Interviewer: The target is a family 2 AP endonuclease from Eubacteriales.

Target sequence: MKYGLLYHYWSDGWSCDYPKTAEKIKKAGFDVMEIGGDHLSRMNAAEMDALRRAAVDLGLELSVNIGPARDQDLASEDKATREHGIAYLTDVLKRMDGIGCRMMIGALYTFWPADFSVENDKERAWDRSIDSLRELARAAEDLGSTCSLEILNRYEGYILNTCEEGLRYLERIGSPSMKLLLDTFHMSIEEDSLPGAIRLAGSRLGHMHLGEGNRKLPGLGSLPWAEIGQALRDAHFDGFAVIEPFMRYGGQIAKDIHLWHDFFPGATEAEMDRMLADSLAFLKQHFEA

Starting minibinder: MTRREQLELTYNFYAKMVARIFEELEEVYEEQGSTNSPEYKRLAAYYAMVKAALEKAKERLDS

Predicted structure:
Amino acid sequence: MKYGLLYHYWSDGWSCDYPKTAEKIKKAGFDVMEIGGDHLSRMNAAEMDALRRAAVDLGLELSVNIGPARDQDLASEDKATREHGIAYLTDVLKRMDGIGCRMMIGALYTFWPADFSVENDKERAWDRSIDSLRELARAAEDLGSTCSLEILNRYEGYILNTCEEGLRYLERIGSPSMKLLLDTFHMSIEEDSLPGAIRLAGSRLGHMHLGEGNRKLPGLGSLPWAEIGQALRDAHFDGFAVIEPFMRYGGQIAKDIHLWHDFFPGATEAEMDRMLADSLAFLKQHFEA
Amino acid sequence: MTRREQLELTYNFYAKMVARIFEELEEVYEEQGSTNSPEYKRLAAYYAMVKAALEKAKERLDS
């Protein structure tokens, strides 16, 4: 498996300078940078080329993370909205091909976060989103790309909450291009056993997000990282294991994920780099044992 | 590697980390003459988090 980091580790917002961030991520000892799919959708040819060159020069692989907007909802009752979402995600898959990226991940099946102020019909949302994902799957297959569907906790989504549900959902889609993203933070709420869910996913585990139940870096909480590491080895996981840390407070990220606790007020980049290095060393010890 | 060996590695990882961070806390205090700086407070918070993790690792190892 390869270790990765989300592009926004040093930021309090959903933005960065990608070539410069790629250098920092590689210097920190990672092999994967996970970027924002919405950012990729807005890049011009020069920006895409700069990103592609930076990744090649550094020997850095890329993955693409998407939390769809309401007008990109593959589960929408409105067919035009579903078609718009499919077209948007298909465009991202094509752009990914242009930068050498083969992994798209996130809550691709609907907008994020879910709207719990209305009645949600889970069974109907499954029907509509599965139909949409069958179309997206054909595009992914044609491009040799994979989509890993994120299993979310009950407070952020209602469509896919457990690995078991995700596997039934994938069976209905019926494409080898569609896999699961298991996120240790979300799993800490929903799964009876984090290692059990990883083993259950087996060869259908496409991508991992790594974080503590308290949203801190791996190693700064109570998750069973030794057992997670053994489960990943037992599943023969050979994908990207990406740290999704939320260590910065006070910006749009904290608002969007409901982080009200400033873990390290005014932390410098050097201090954040140090904590990141400690976390990566911790993960390597437990996953490569 | 056995489960017990993994628990020992986890405990030892945190024990080394706690010792290192404690030494760094002492160095920051010596340079600043106070525990009131934001730098000291951040490092103390980090120390407390890792020490809590060490205590949990010890409980698992000893159980």

Designer: All structures and effects here are model predictions, untested by experiment.

Interviewer: What does Gln6→Met do in the binder's first helix?

Designer: It is expected to enhance affinity, so this design becomes the current lead. Glutamine rests on the target's Ala226 alone, while methionine also reaches Glu227 and Gln230, probably because its flexible, nonpolar chain fits along that helix. The binder's Met1 also gains a backbone hydrogen bond to Gln230.

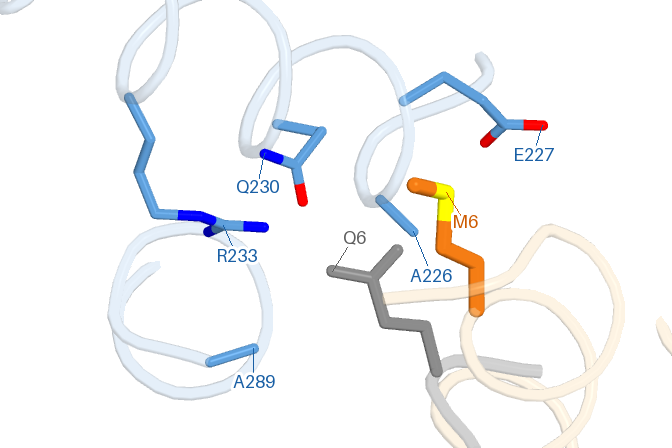
Gln6→Met near the target's Ala226, Glu227 and Gln230, with the old side chain gray, the new one orange and target residues blue. Dashes in these pictures mark polar contacts in a single prediction; a bond that most other predictions lack is treated as absent in the text.

Interviewer: And Met6→Phe?

Designer: The modelled interaction gets much weaker. Phenylalanine keeps only the target's Ala226, and the binder's Met1 loses its hydrogen bond. A rigid ring seems unable to follow this surface.

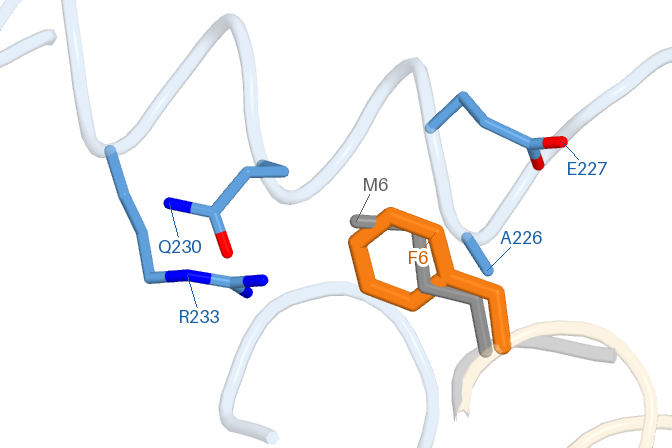
Met6→Phe beside the target's Ala226, Glu227 and Gln230.

Interviewer: What about Thr10→Ile, a turn further along?

Designer: That is expected to reduce affinity sharply. Threonine hydrogen-bonds to the target's His286, which isoleucine cannot do. The lost hydroxyl is a plausible cause, though the model finds no reliable placement for this design.

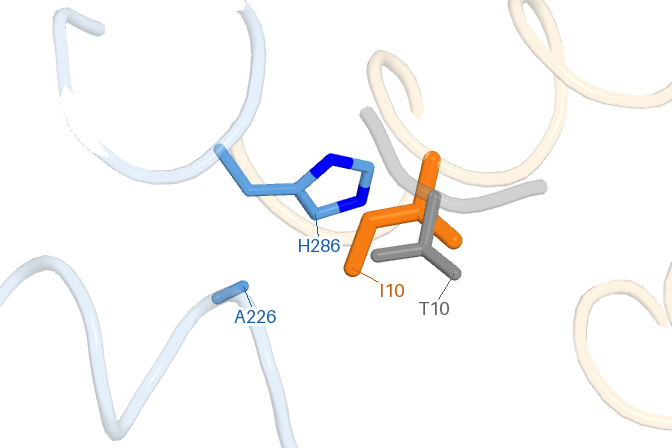
Thr10→Ile near the target's Ala226 and His286.

Interviewer: How does Glu24→Asp fare?

Designer: Predicted affinity hardly changes, and the current lead stays. Glutamate forms a salt bridge with the target's Arg274, whereas the shorter aspartate only grazes it, suggesting that bridge contributes little.

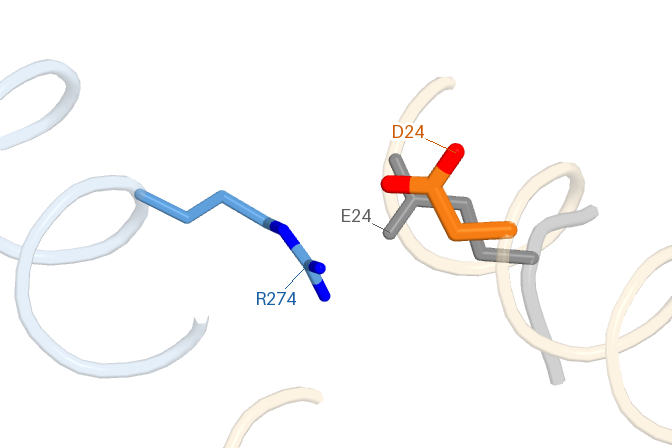
Glu24→Asp beside the target's Arg274.

Interviewer: In the binder's second helix, what follows from Tyr46→Asn?

Designer: The modelled interaction becomes far weaker. Tyrosine lies against the target's Leu220, Phe264 and Met275 and hydrogen-bonds to Asp278. Asparagine is probably too small and polar for that hydrophobic patch, and the binder's position becomes uncertain.

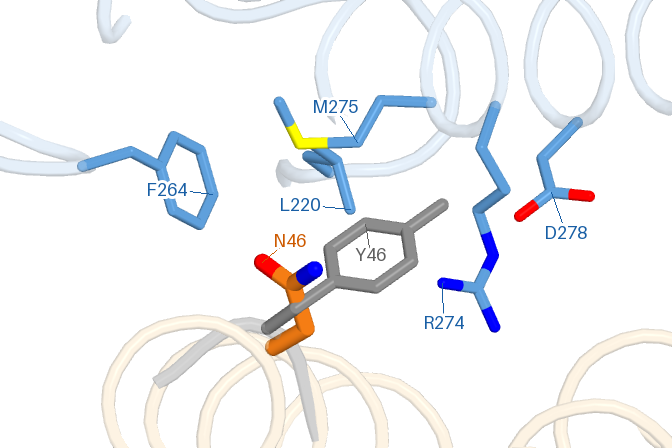
Tyr46→Asn overlaid on the earlier pose, with the target's Leu220, Phe264, Met275 and Asp278.

Interviewer: And Tyr46→Met with Arg60→Tyr?

Designer: Together they are expected to reduce affinity greatly. Methionine retains the hydrophobic contacts but loses the hydrogen bond to the target's Asp278. Tyrosine at 60 gives up arginine's salt bridge to the target's Glu227 and finds no steady partner. Either loss could matter.

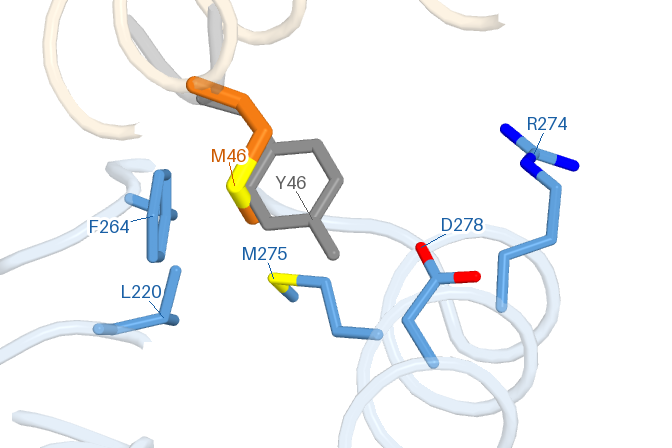
Tyr46→Met among the target's Leu220, Phe264, Met275 and Asp278.

Interviewer: What if Glu24→Asp is paired with Ala53→Gln?

Designer: The modelled interaction gets stronger, and both mutations enter the current lead. Alanine only brushes the target's Gly219, but glutamine reaches Leu220 and hydrogen-bonds to the Gly221 backbone. The binder's Asp24 has no steady contact here and was neutral alone, so Gln53 probably supplies the gain.

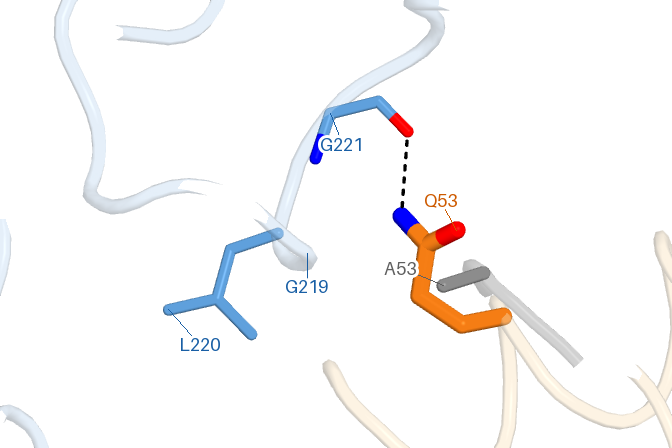
Ala53→Gln beside the target's Gly219, Leu220 and Gly221.

Interviewer: How about Tyr14→Asp with Leu43→His?

Designer: Expected affinity falls steeply, and no dependable complex emerges. Tyrosine hydrogen-bonds to the backbone of the target's Gly219 and leans on Phe282, roles that a short, charged aspartate would struggle to fill. Leucine only skims the target's Arg274, so I suspect position 14, although neither mutation is isolated.

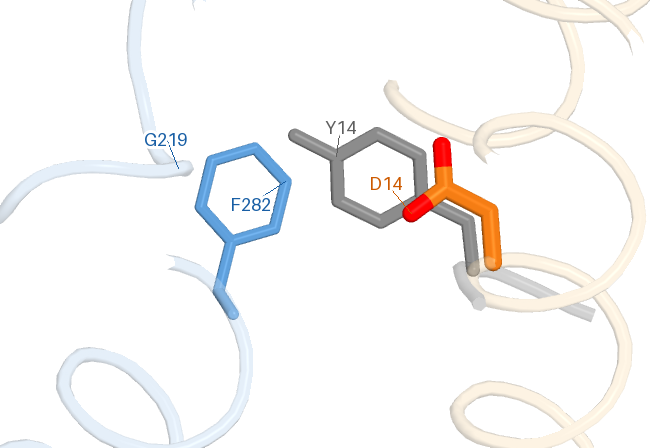
Tyr14→Asp overlaid on the earlier pose, near the target's Gly219 and Phe282.

Interviewer: What comes of combining Leu9→Gln, Arg42→Ala, Tyr46→Trp and Met49→Arg?

Designer: The modelled interaction gets much weaker, with no trustworthy arrangement to inspect. Alanine cannot keep arginine's salt bridge to the target's Glu271, and tryptophan lacks tyrosine's hydroxyl for Asp278. Arginine at 49 puts charge where methionine meets the target's Phe264, and position 9 turns polar. The blame cannot be divided.

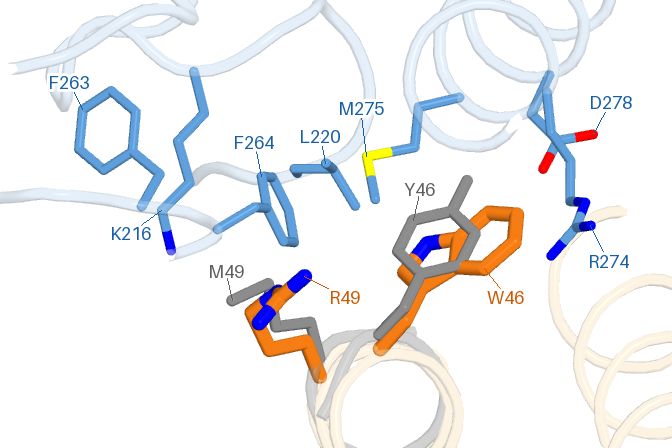
Tyr46→Trp and Met49→Arg overlaid on the earlier pose, near the target's Leu220, Phe264, Met275 and Asp278.

Interviewer: And Leu9→Gln by itself?

Designer: It is expected to reduce affinity, though less severely. Leucine sits against the target's Gln285 and His286. Glutamine adds hydrogen bonding with Gln285 but loses His286, and the binder's Met1, Met6 and Phe13 also lose contacts. Nonpolar packing appears to be worth more here than the added bonding.

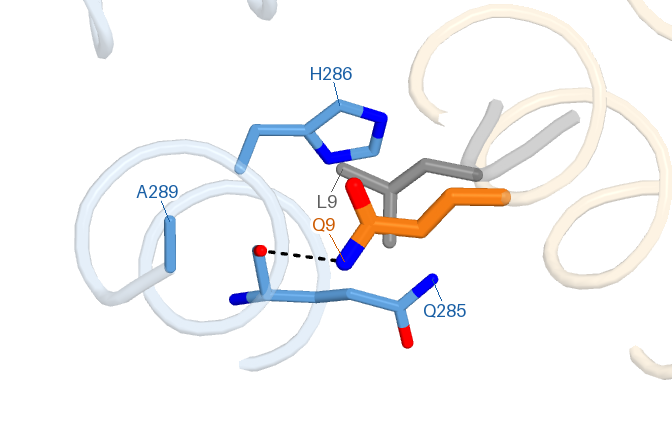
Leu9→Gln beside the target's Gln285, His286 and Ala289.

Interviewer: What does Met17→Leu do?

Designer: The modelled interaction stays about the same, so the current lead is unchanged. Both side chains rest against the target's Asp278, and their similar size may make them interchangeable.

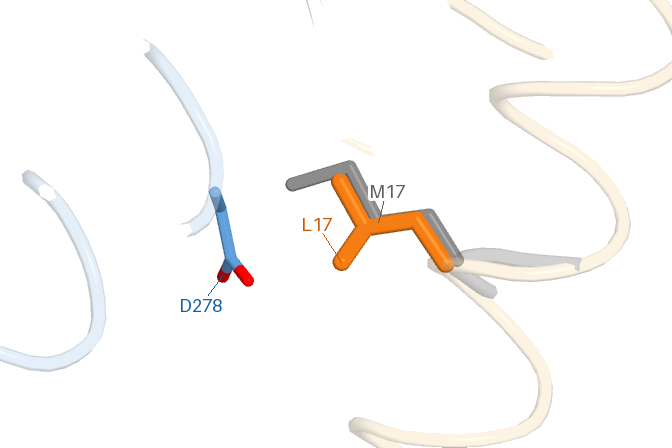
Met17→Leu beside the target's Asp278.

Interviewer: Suppose Met17→Leu comes with Val28→Leu, Glu30→Ala and Ala45→Asn?

Designer: That set is expected to enhance affinity, and it all carries into the current lead. The binder's Leu17 keeps its contact with the target's Asp278, while positions 28 and 30 have no steady partner before or after. Asparagine at 45 newly brushes the target's Phe263 and Phe264. These contacts don't really explain the gain, and no single mutation can take credit.

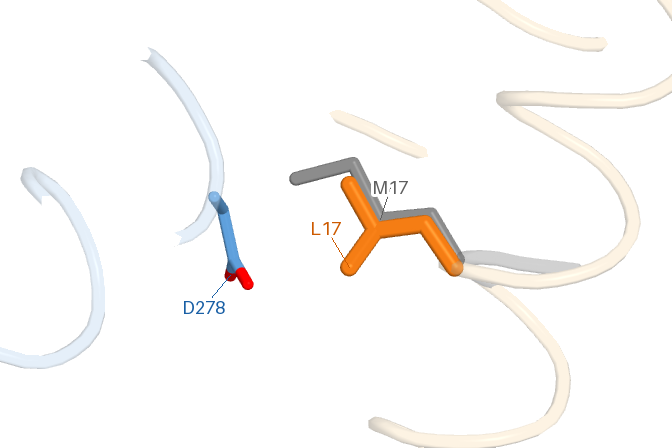
Met17→Leu in the combined design, next to the target's Asp278.

Interviewer: What about Tyr46→Leu with Met49→Tyr?

Designer: The modelled interaction weakens drastically, and the binder cannot be placed with confidence. Leucine cannot hydrogen-bond to the target's Asp278, and a ring replacing methionine against Phe264 may not fit. Every design replacing the binder's Tyr46 fares poorly, which suggests its ring and hydroxyl both matter.

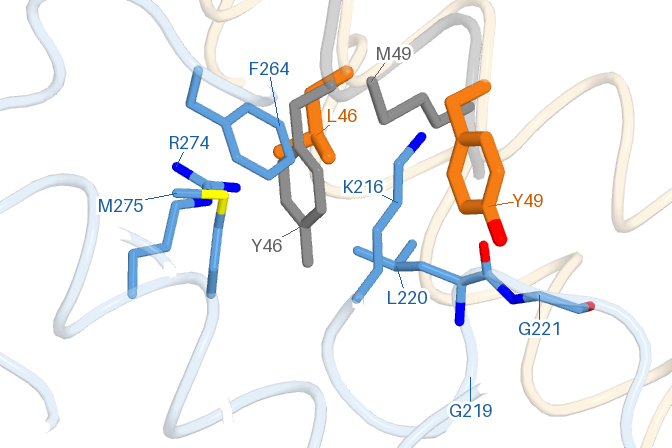
Tyr46→Leu and Met49→Tyr overlaid on the earlier pose, near the target's Leu220, Phe264 and Met275.

Interviewer: And Met6→Ile with Arg20→Asn?

Designer: This pair is expected to reduce affinity. Branched isoleucine just grazes the target's Ala226, giving up methionine's reach to Glu227 and Gln230. Asparagine loses arginine's salt bridge to the target's Asp278 and only skims Arg274. Both could contribute.

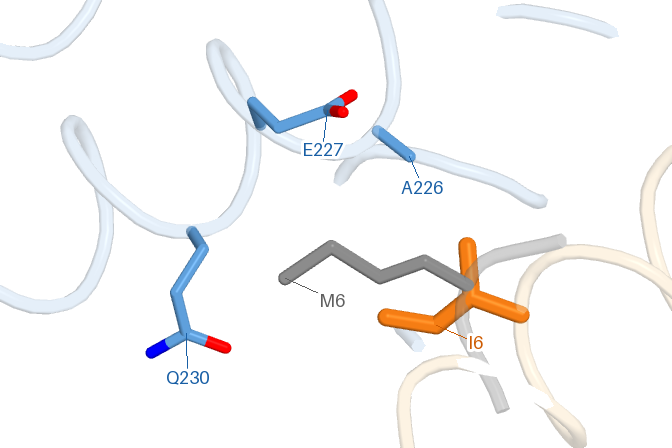
Met6→Ile beside the target's Ala226, Glu227 and Gln230.

Interviewer: How does Tyr29→Val turn out?

Designer: Predicted affinity is essentially unchanged, and the current lead stands. Neither side chain makes steady contact with the target, which probably explains the tolerance.

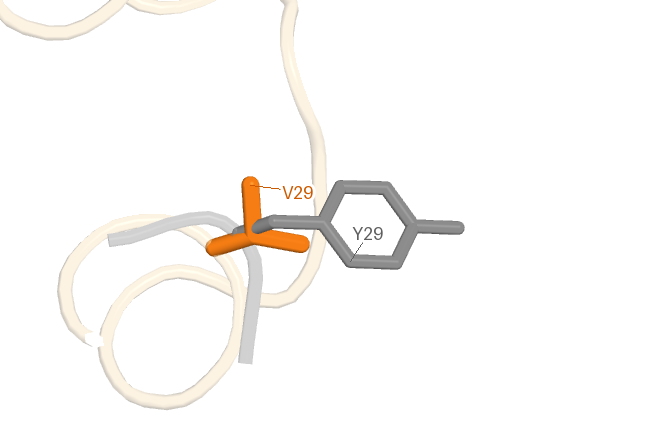
Tyr29→Val, with no target residue close enough to draw.

Interviewer: What happens with Phe13→Tyr and Tyr14→Asp?

Designer: The modelled interaction gets far weaker, leaving no credible complex. Phenylalanine sits against the target's Ala281, Phe282 and Gln285, where an added hydroxyl might be awkward. However, Tyr14→Asp again removes the ring that meets Phe282 and the hydroxyl that reaches Gly219, so it could account for the drop alone.

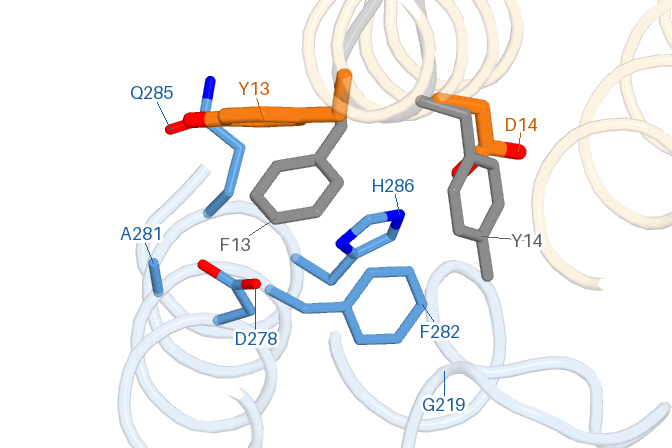
Phe13→Tyr and Tyr14→Asp overlaid on the earlier pose, near the target's Gly219, Ala281, Phe282 and Gln285.

Interviewer: And Phe13→Trp?

Designer: Expected affinity holds about level, so the mutation is not kept. Tryptophan preserves phenylalanine's contacts and adds the target's His286. There seems to be room for a larger ring, but no clear benefit.

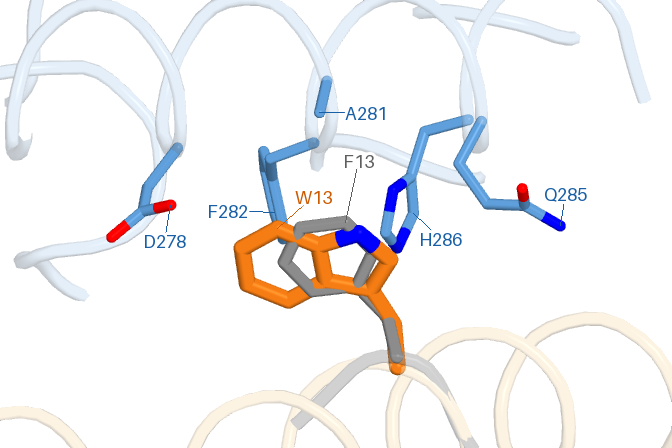
Phe13→Trp against the target's Ala281, Phe282, Gln285 and His286.

Interviewer: Which design is best overall?

Designer: The current lead, carrying Gln6→Met, Met17→Leu, Glu24→Asp, Val28→Leu, Glu30→Ala, Ala45→Asn and Ala53→Gln. Its modelled interaction is much stronger than the starting design's, and its interface is predicted with confidence.

Final sequence: MTRREMLELTYNFYAKLVARIFEDLEELYAEQGSTNSPEYKRLANYYAMVKAQLEKAKERLDS

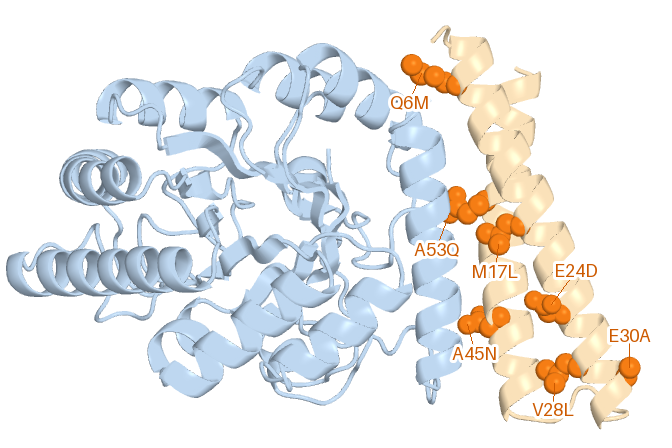
The final complex, with the target pale blue, the binder pale orange and side chains that differ from the start as orange spheres.

Interviewer: So what does this target want from a binder?

Designer: The predictions favor side chains that pack and hydrogen-bond at once. The binder's Tyr46 covers the target's Leu220 and Met275 while bonding to Asp278. The binder's Tyr14 and Gln53 each combine packing with a bond to the backbone of the target's Gly219–Gly221 loop.

Along the binder's first helix, they favor flexible methionine at 6, nonpolar leucine at 9, threonine at 10 for the target's His286, and phenylalanine or tryptophan at 13. Binder positions 17, 24 and 29 tolerate the replacements tried.

The binder's Arg20, Arg42 and Arg60 pair with the target's Asp278, Glu271 and Glu227, respectively, and the binder's Met49 meets the target's Phe264. These look worth keeping, though none is changed alone.

The predictions argue against replacing either interface tyrosine, putting isoleucine at 10 or glutamine at 9, and using phenylalanine, or probably a branched side chain, at 6.